# Fitting a helical minibinder to a Methanolobus DUF2240 protein

The site on this DUF2240 family protein from Methanolobus mixes aliphatic and aromatic side chains with charged ones. A binder has to cover the nonpolar surface without stranding polar groups away from water or crowding like charges together.

Target: MDELMLVAATPFKRNNKKSLSIKDFEFVLSFDMKWMAPDAASKIRDKAIGAHLLKFEGAELIPAFDISKIEIPHGFKPSGSLFQERSIIEDIIAMIVASCGKNTKDTIVMINKKQEELGDLVDIEVAGLLVAREIGCNIDSIYDRVFDKVFRTGEKST

Starting binder: NSEKEDEEKLIKEFKEILEETKDVDEGAKKMAKAAKRYIENGKVDKKAAYSIASRFLLLFMIKLAQ

Backbone model:
């Protein structure tokens, strides 16, 4: 079971609700569960949205997966690695920000717009590489990681 | 089997775009347009189109970088 998935499901299961405000979602993770600081809860929210585990419906958050099928193990607590791991998309965003002087928010907008232009038919990391290439960033350092994700994902699948 | 045949047709269109287009971004737009047509007509599954498009775009980036 993906650790991020368990964390994202917790606020909805604890409140027995199908949707939550941003504040309520973050409050559960930070103050109710005491798992993380409020700033970290916001970053986990964004990470879960980027992983397609959460989505916005209006001003509220809803799970993009069936939370009734999620069992949170007794004594579960997110590991420190959840907050230290950088996803491939986060590294792509950081590279674009460093190379072109755009801020993180504008960069995310550009990547999402690219994905929409392609009919949401490509992985977000591929859309991120396309944006980086358009801006003139050197993608060589990250390309192999995206390649391995896309082509080597079947290491245990048929 | 018309589903297998339709997927092969989409792959063929992607290969043609790869050969005809010298710009990765232009090629990506053409591939997305073709895939959308096959998905909307019910010819190709959306999940399958995701996998094929992502793979071809990555190969496209390598091919034109050489």

Nothing here is measured: all structures and outcomes are computational predictions. The starting design, a 66-residue minibinder, has no reliably predicted placement on the target. Each variant is made from the running best and compared with it. Residues numbered above 100 belong to the target, and the rest to the binder.

## 1. L57V

With L57V, predicted binding comes out stronger than for the starting design. The binder now settles into a definite position, with Val57 of its third helix against target Val126 and Leu130. The shorter side chain may fit this nonpolar patch more easily, though there are no reliable leucine contacts for comparison. L57V is carried forward.

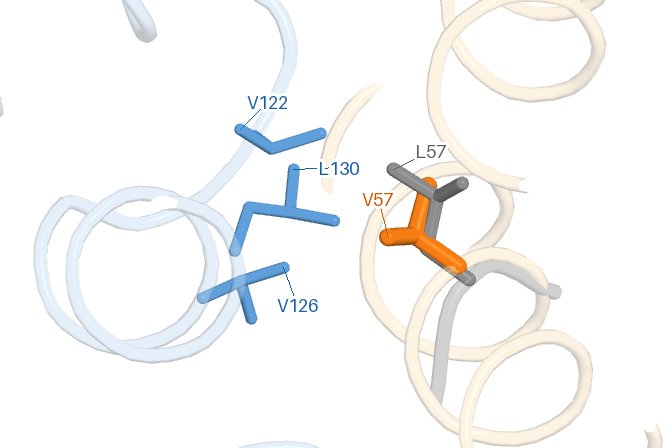
L57V near target Val122, Val126 and Leu130, with the old side chain gray, the new one orange and target residues blue. Each close-up shows one of several predicted models, with close polar atoms joined by dashes; the text goes by what most predictions agree on, which may be fewer bonds.

## 2. D25L, L58Q

The modelled interaction between the target and the D25L/L58Q variant suffers badly, and its placement becomes uncertain. Asp25, in the second helix, forms a salt bridge with Lys114 that leucine cannot replace. Leu58, in the third, lies among Val126, Tyr143, Val146 and Val150, probably poor surroundings for a polar glutamine. Either substitution could be responsible.

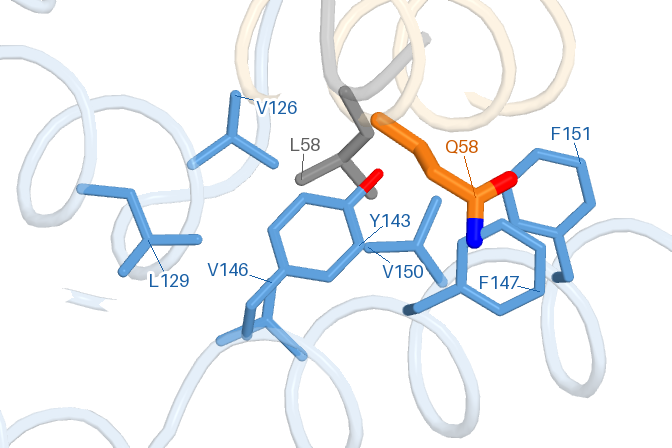
L58Q laid onto the earlier design's pose, with target Val126, Tyr143, Val146 and Val150.

## 3. A28F, A35K, L58F, I62M

The expectation is that A28F, A35K, L58F and I62M together weaken binding greatly. No reliable placement survives. In the running best, Ala28 meets Leu118, Ala35 grazes Leu121 and Ile62 rests against Tyr143. Phenylalanine at 28 or 58 may be too bulky, but the effects cannot be separated.

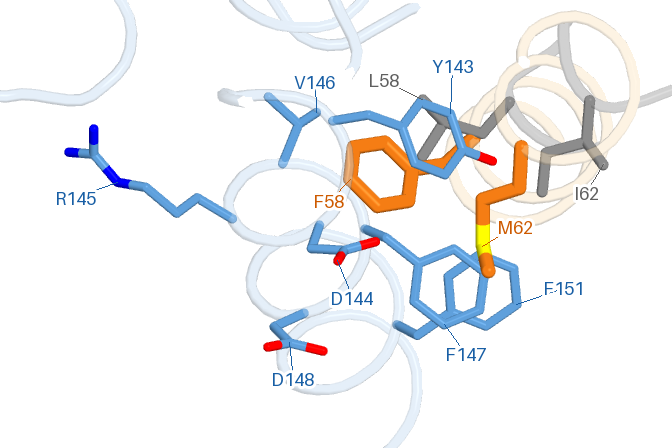
L58F and I62M laid onto the earlier design's pose, with target Tyr143, Val146, Phe147 and Phe151.

## 4. K4E, V24L, V57Q, L58Y

What K4E, V24L, V57Q and L58Y do, in the model, is sharply reduce binding. Placement is again uncertain. Lys4, in the first helix, has no lasting target contact, while Val24 lies against Arg133. The likelier causes are the polar groups brought to the nonpolar contacts of Val57 and Leu58.

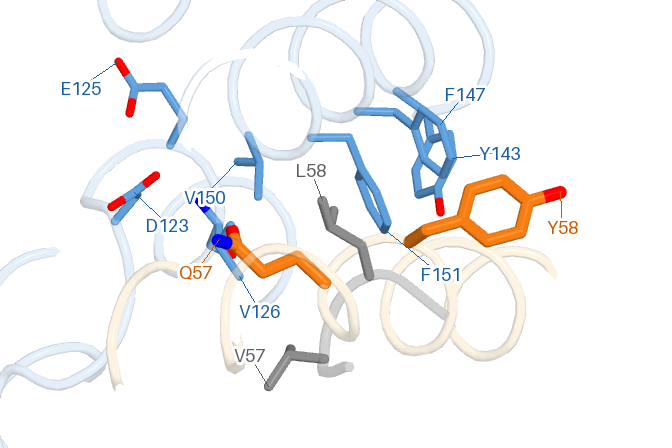
L58Y and V57Q laid onto the earlier design's pose, with target Val126, Tyr143 and Val150.

## 5. D25N, A32L, R55K, L58I

With D25N, A32L, R55K and L58I assessed together, the binder is predicted to fall far short of the running best. It finds no settled position. The substitutions remove the charge facing Lys114, enlarge the residue against Leu118 and alter the one beside Phe151 and Gly154. Isoleucine keeps position 58 nonpolar, so if that change is to blame, shape matters too.

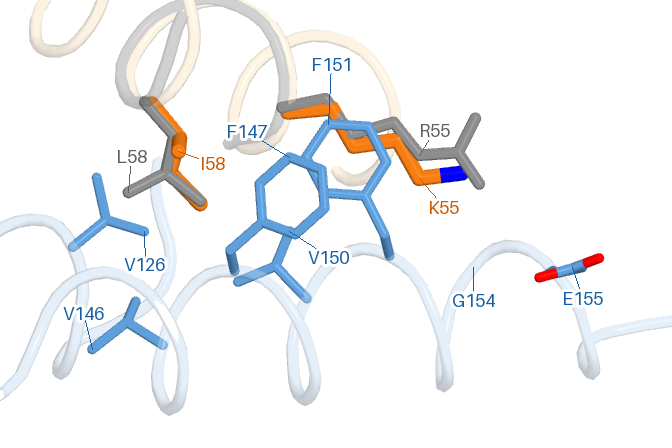
L58I and R55K, with target Val126, Val146, Val150, Phe151 and Gly154.

## 6. D25Q, Y50T

With D25Q and Y50T, computed binding comes out much stronger than for the running best. Asp25 pairs with Lys114 but also sits near the negative Glu117 and Glu134. Neutral Gln25 hydrogen bonds to Lys114 and the Leu130 backbone, presumably avoiding that repulsion.

Tyr50 touches the loop residue Leu121, whereas the smaller Thr50 reaches Val122 as well. Binder Ile39 and Lys46 also gain contact with Leu121, suggesting a closer fit to the loop. The credit cannot be divided, and both substitutions are kept.

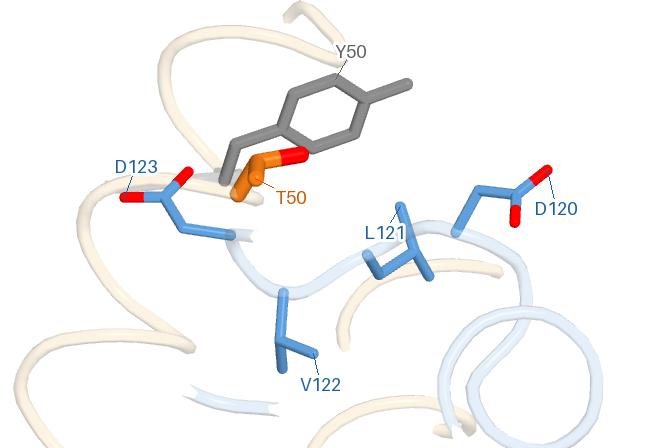
Y50T beside target Asp120, Leu121, Val122 and Asp123.

## 7. Q25M

The predicted interaction between the target and the Q25M variant is essentially unaffected. Methionine trades glutamine's hydrogen bonds for packing against Lys114, Glu117 and Leu118, and Ile39 loses Leu121. Avoiding a negative charge here may matter more than hydrogen bonding. Gln25 stays.

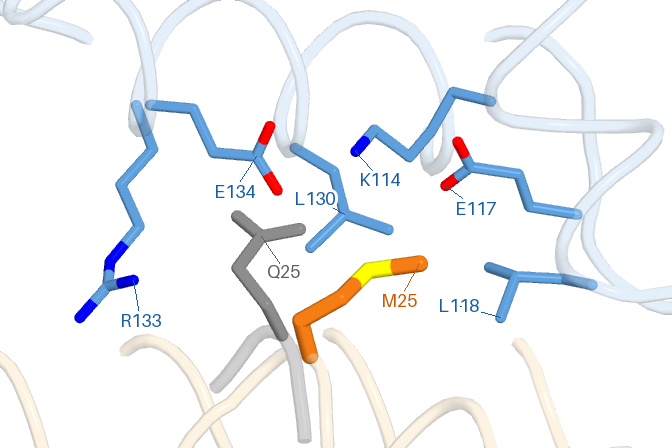
Q25M among target Lys114, Glu117, Leu118 and Leu130.

## 8. M61L

The model suggests that M61L leaves binding about unchanged. Both side chains meet Leu129, Leu130 and Arg133. Leucine exchanges Tyr143 for Ile139, and its backbone hydrogen bonds to Arg133. Either nonpolar residue seems to serve, and Met61 stays.

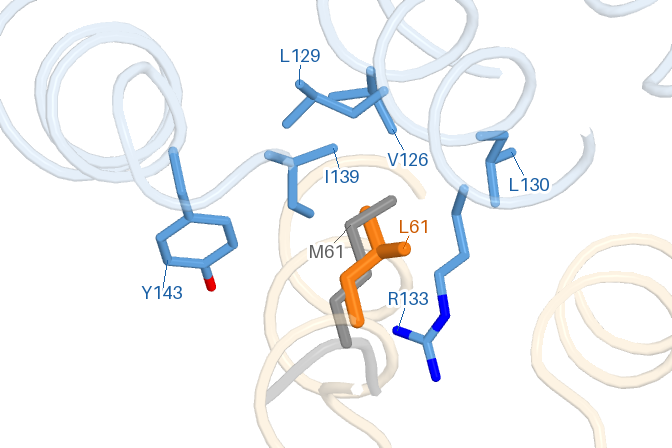
M61L among target Leu129, Leu130, Arg133, Ile139 and Tyr143.

## 9. A32G, K46R, L59Y, I62E

The net effect of A32G, K46R, L59Y and I62E is a large drop in predicted binding. Arg46 keeps Leu121 and adds a hydrogen bond to the Asp120 backbone, but packing thins elsewhere. Gly32 only brushes Leu118, Tyr59 gives up Phe151, and Glu62 scarcely reaches Tyr143. Leu58 also loses Phe151, and Met61 loses Tyr143. These losses, perhaps with glycine loosening the helix, plausibly add up.

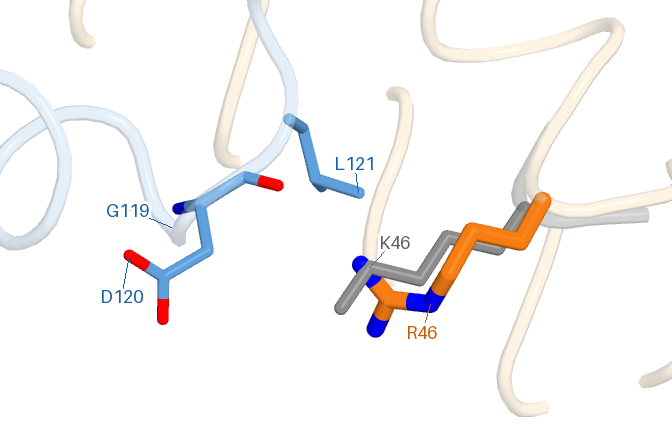
K46R beside target Gly119, Asp120 and Leu121.

## 10. K46R, S51A

With K46R and S51A assessed together, the binder is expected to perform like the running best. Arg46 again holds Leu121, now hydrogen bonding to the Gly119 backbone, and Ala51 gives up serine's faint contact with Val150 and Gly154. K46R therefore seems an unlikely cause of the previous drop. Neither substitution is kept.

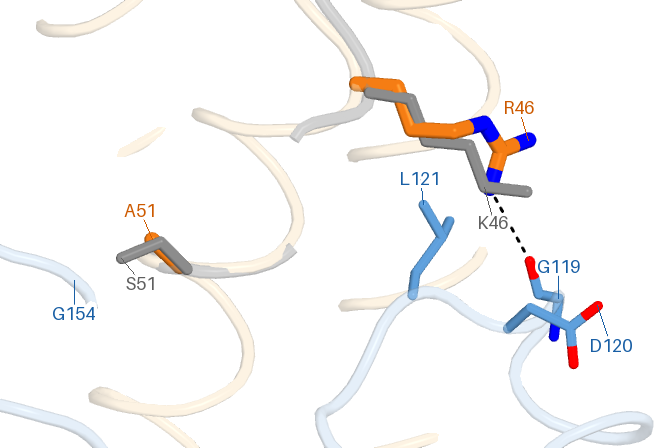
K46R and S51A, with target Gly119, Asp120, Leu121 and Gly154.

## 11. L58R

With L58R, modelled binding comes out far weaker than for the running best. Arginine still touches Val126, Val150 and Phe151 but loses Val146 and Tyr143, including the backbone hydrogen bond to the tyrosine. Binder Thr50 and Arg55 lose contacts too. This lone substitution shows that position 58 is sensitive, probably because the nonpolar pocket cannot accommodate a long, charged side chain.

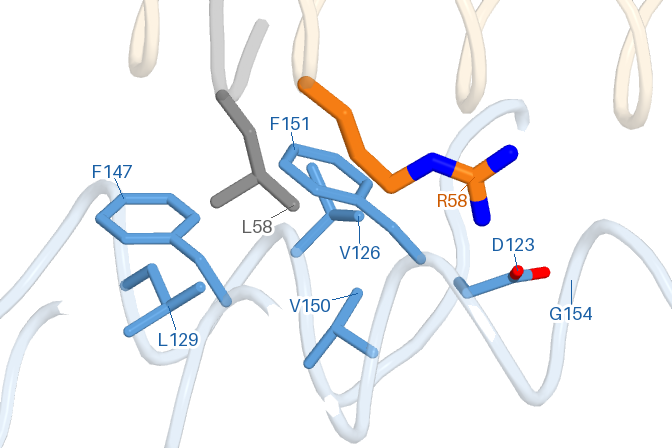
L58R among target Val126, Phe147, Val150 and Phe151.

## 12. L59G, I62K

The computed interaction between the target and the L59G/I62K variant is largely unaffected. Gly59 gives up Phe151 and Met61 loses Tyr143, while Lys62 still lies against that tyrosine, probably through its hydrocarbon stem. Similar losses occur in variant 9, so they seem insufficient to explain that drop. Neither substitution is kept.

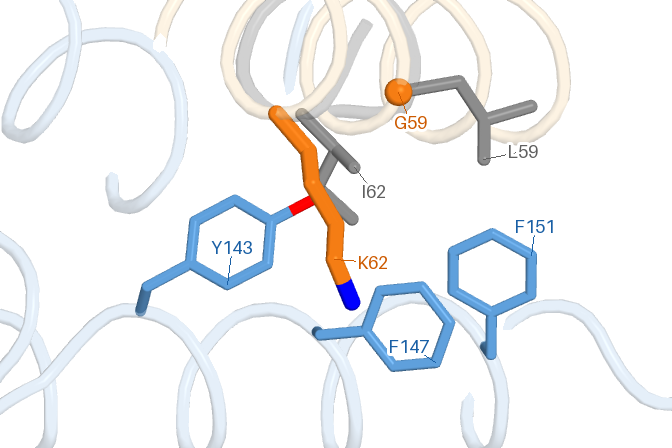
L59G and I62K near target Tyr143, Phe147 and Phe151.

## 13. Q25M, K29E, T50V, R55L

The prediction is that Q25M, K29E, T50V and R55L together leave binding much as it is. Met25 trades hydrogen bonds for packing, Glu29 mostly withdraws from Leu118, and Val50 preserves threonine's loop contacts. Leu55 exchanges Phe151 and Gly154 for Phe147, and Leu58 likewise shifts to Phe147. Ile39 and Lys46 lose Leu121. Gains and losses may cancel, and the running best stands.

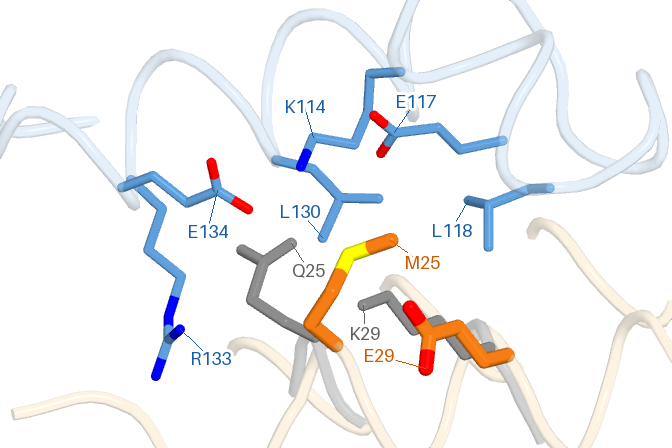
Q25M and K29E, with target Lys114, Glu117, Leu118 and Leu130.

## 14. S51N

What S51N does, basically, is leave predicted binding as it was. Asparagine turns serine's faint contact into a hydrogen bond with the Val150 backbone, while Leu58 loses Phe151. A new hydrogen bond may do little more than replace one to water. Ser51 stays.

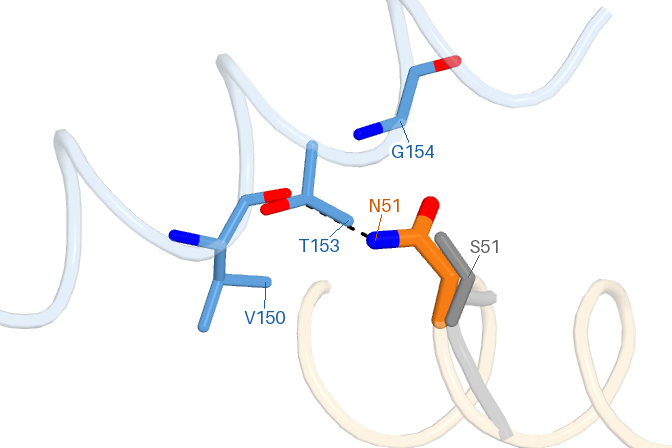
S51N beside target Val150, Thr153 and Gly154.

## 15. L64N

Assessed with L64N, the binder is predicted to match the running best. Leu64, near the binder's C-terminus, has no persistent partner, and asparagine only grazes Arg133. So little contact fits so little change, and Leu64 stays.

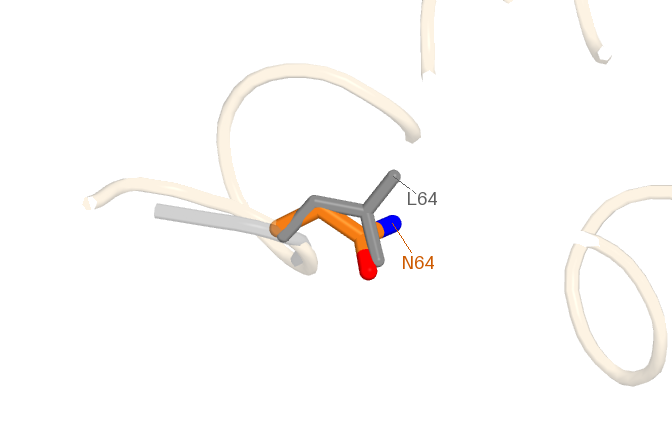
L64N, with no target residue close enough to draw.

## 16. S51N, R55L, M61L, L64N

With S51N, R55L, M61L and L64N, predicted binding comes out stronger than for the running best. Asn51 hydrogen bonds to the Val150 backbone. Leu55 gives up arginine's hydrogen bond to Gly154 but covers Phe147, Val150 and Phe151, a good match for a nonpolar side chain. Leu61 swaps Tyr143 for Ile139, and the backbones of Leu61 and Asn64 both hydrogen bond to Arg133. Leu58 gains Phe147, though it and Leu59 lose Phe151.

Each substitution has appeared earlier in a neutral variant, so the gain seems to come from the combination, perhaps through a better-seated third helix. All four are carried forward.

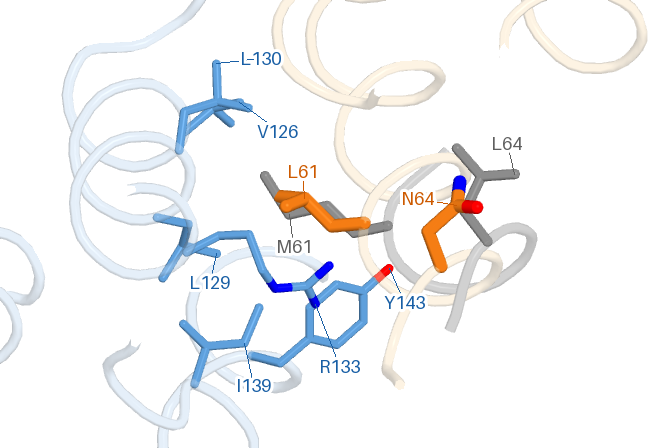
M61L and L64N, with target Leu129, Leu130, Arg133, Ile139 and Tyr143.

## 17. K29D, F60L

The modelled interaction between the target and the K29D/F60L variant is about the same as before. The short Asp29 hardly reaches Leu118, which lysine lies against, and neither residue at 60 engages the target. Gln25 loses its hydrogen bond to Leu130, and Ala28 its contact there. The contacts do not explain why these losses cost so little. Neither substitution is kept.

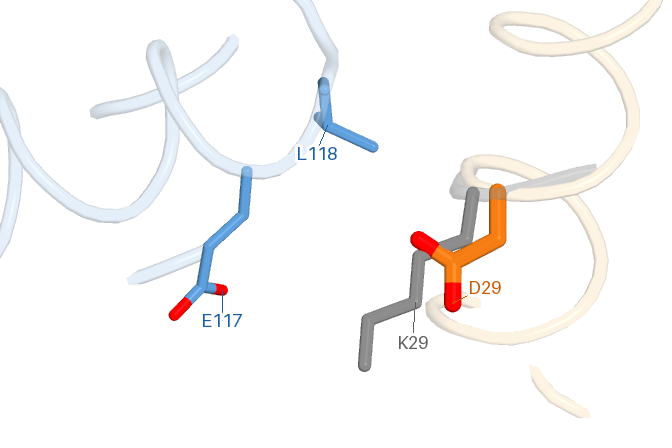
K29D near target Glu117 and Leu118.

## What the target wants from a binder

The best design is variant 16, carrying D25Q, Y50T, S51N, R55L, V57 in place of leucine, M61L and L64N. It has a confidently modelled interface and is predicted to bind far better than the start.

Final binder: NSEKEDEEKLIKEFKEILEETKDVQEGAKKMAKAAKRYIENGKVDKKAATNIASLFVLLFLIKNAQ

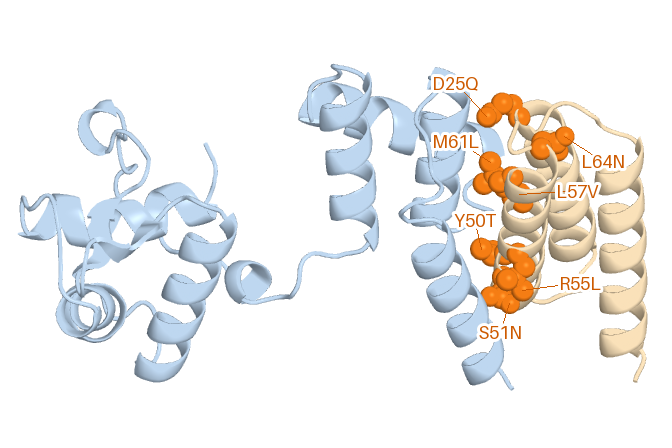
The final complex, with the target pale blue, the binder pale orange and side chains that differ from the start as orange spheres.

The predictions favor an aliphatic face on the binder's third helix. Leu58 is central, among target Val126, Tyr143, Val146, Phe147 and Val150. Every variant replacing it fares far worse, although only arginine is tested alone. Around it, the model favors valine at 57 against Val126 and Leu130, and leucine or methionine at 61. Leu55 against the target's phenylalanines helps as part of a set with Asn51, Leu61 and Asn64, which hydrogen bond to the Val150 backbone and Arg133.

At the edges, the predictions favor a neutral glutamine or methionine at 25 near Lys114, and a compact threonine or valine at 50 against Leu121 and Val122. Alanines at 28 and 32 lie against Leu118 and are replaced only in variants that fare poorly. Positions 29, 46, 59 and 60 appear more tolerant. The things to avoid are a charge in the Leu58 pocket and, less certainly, polar or bulky residues at 57 and 58 or an acidic residue at 25 beside Glu117 and Glu134.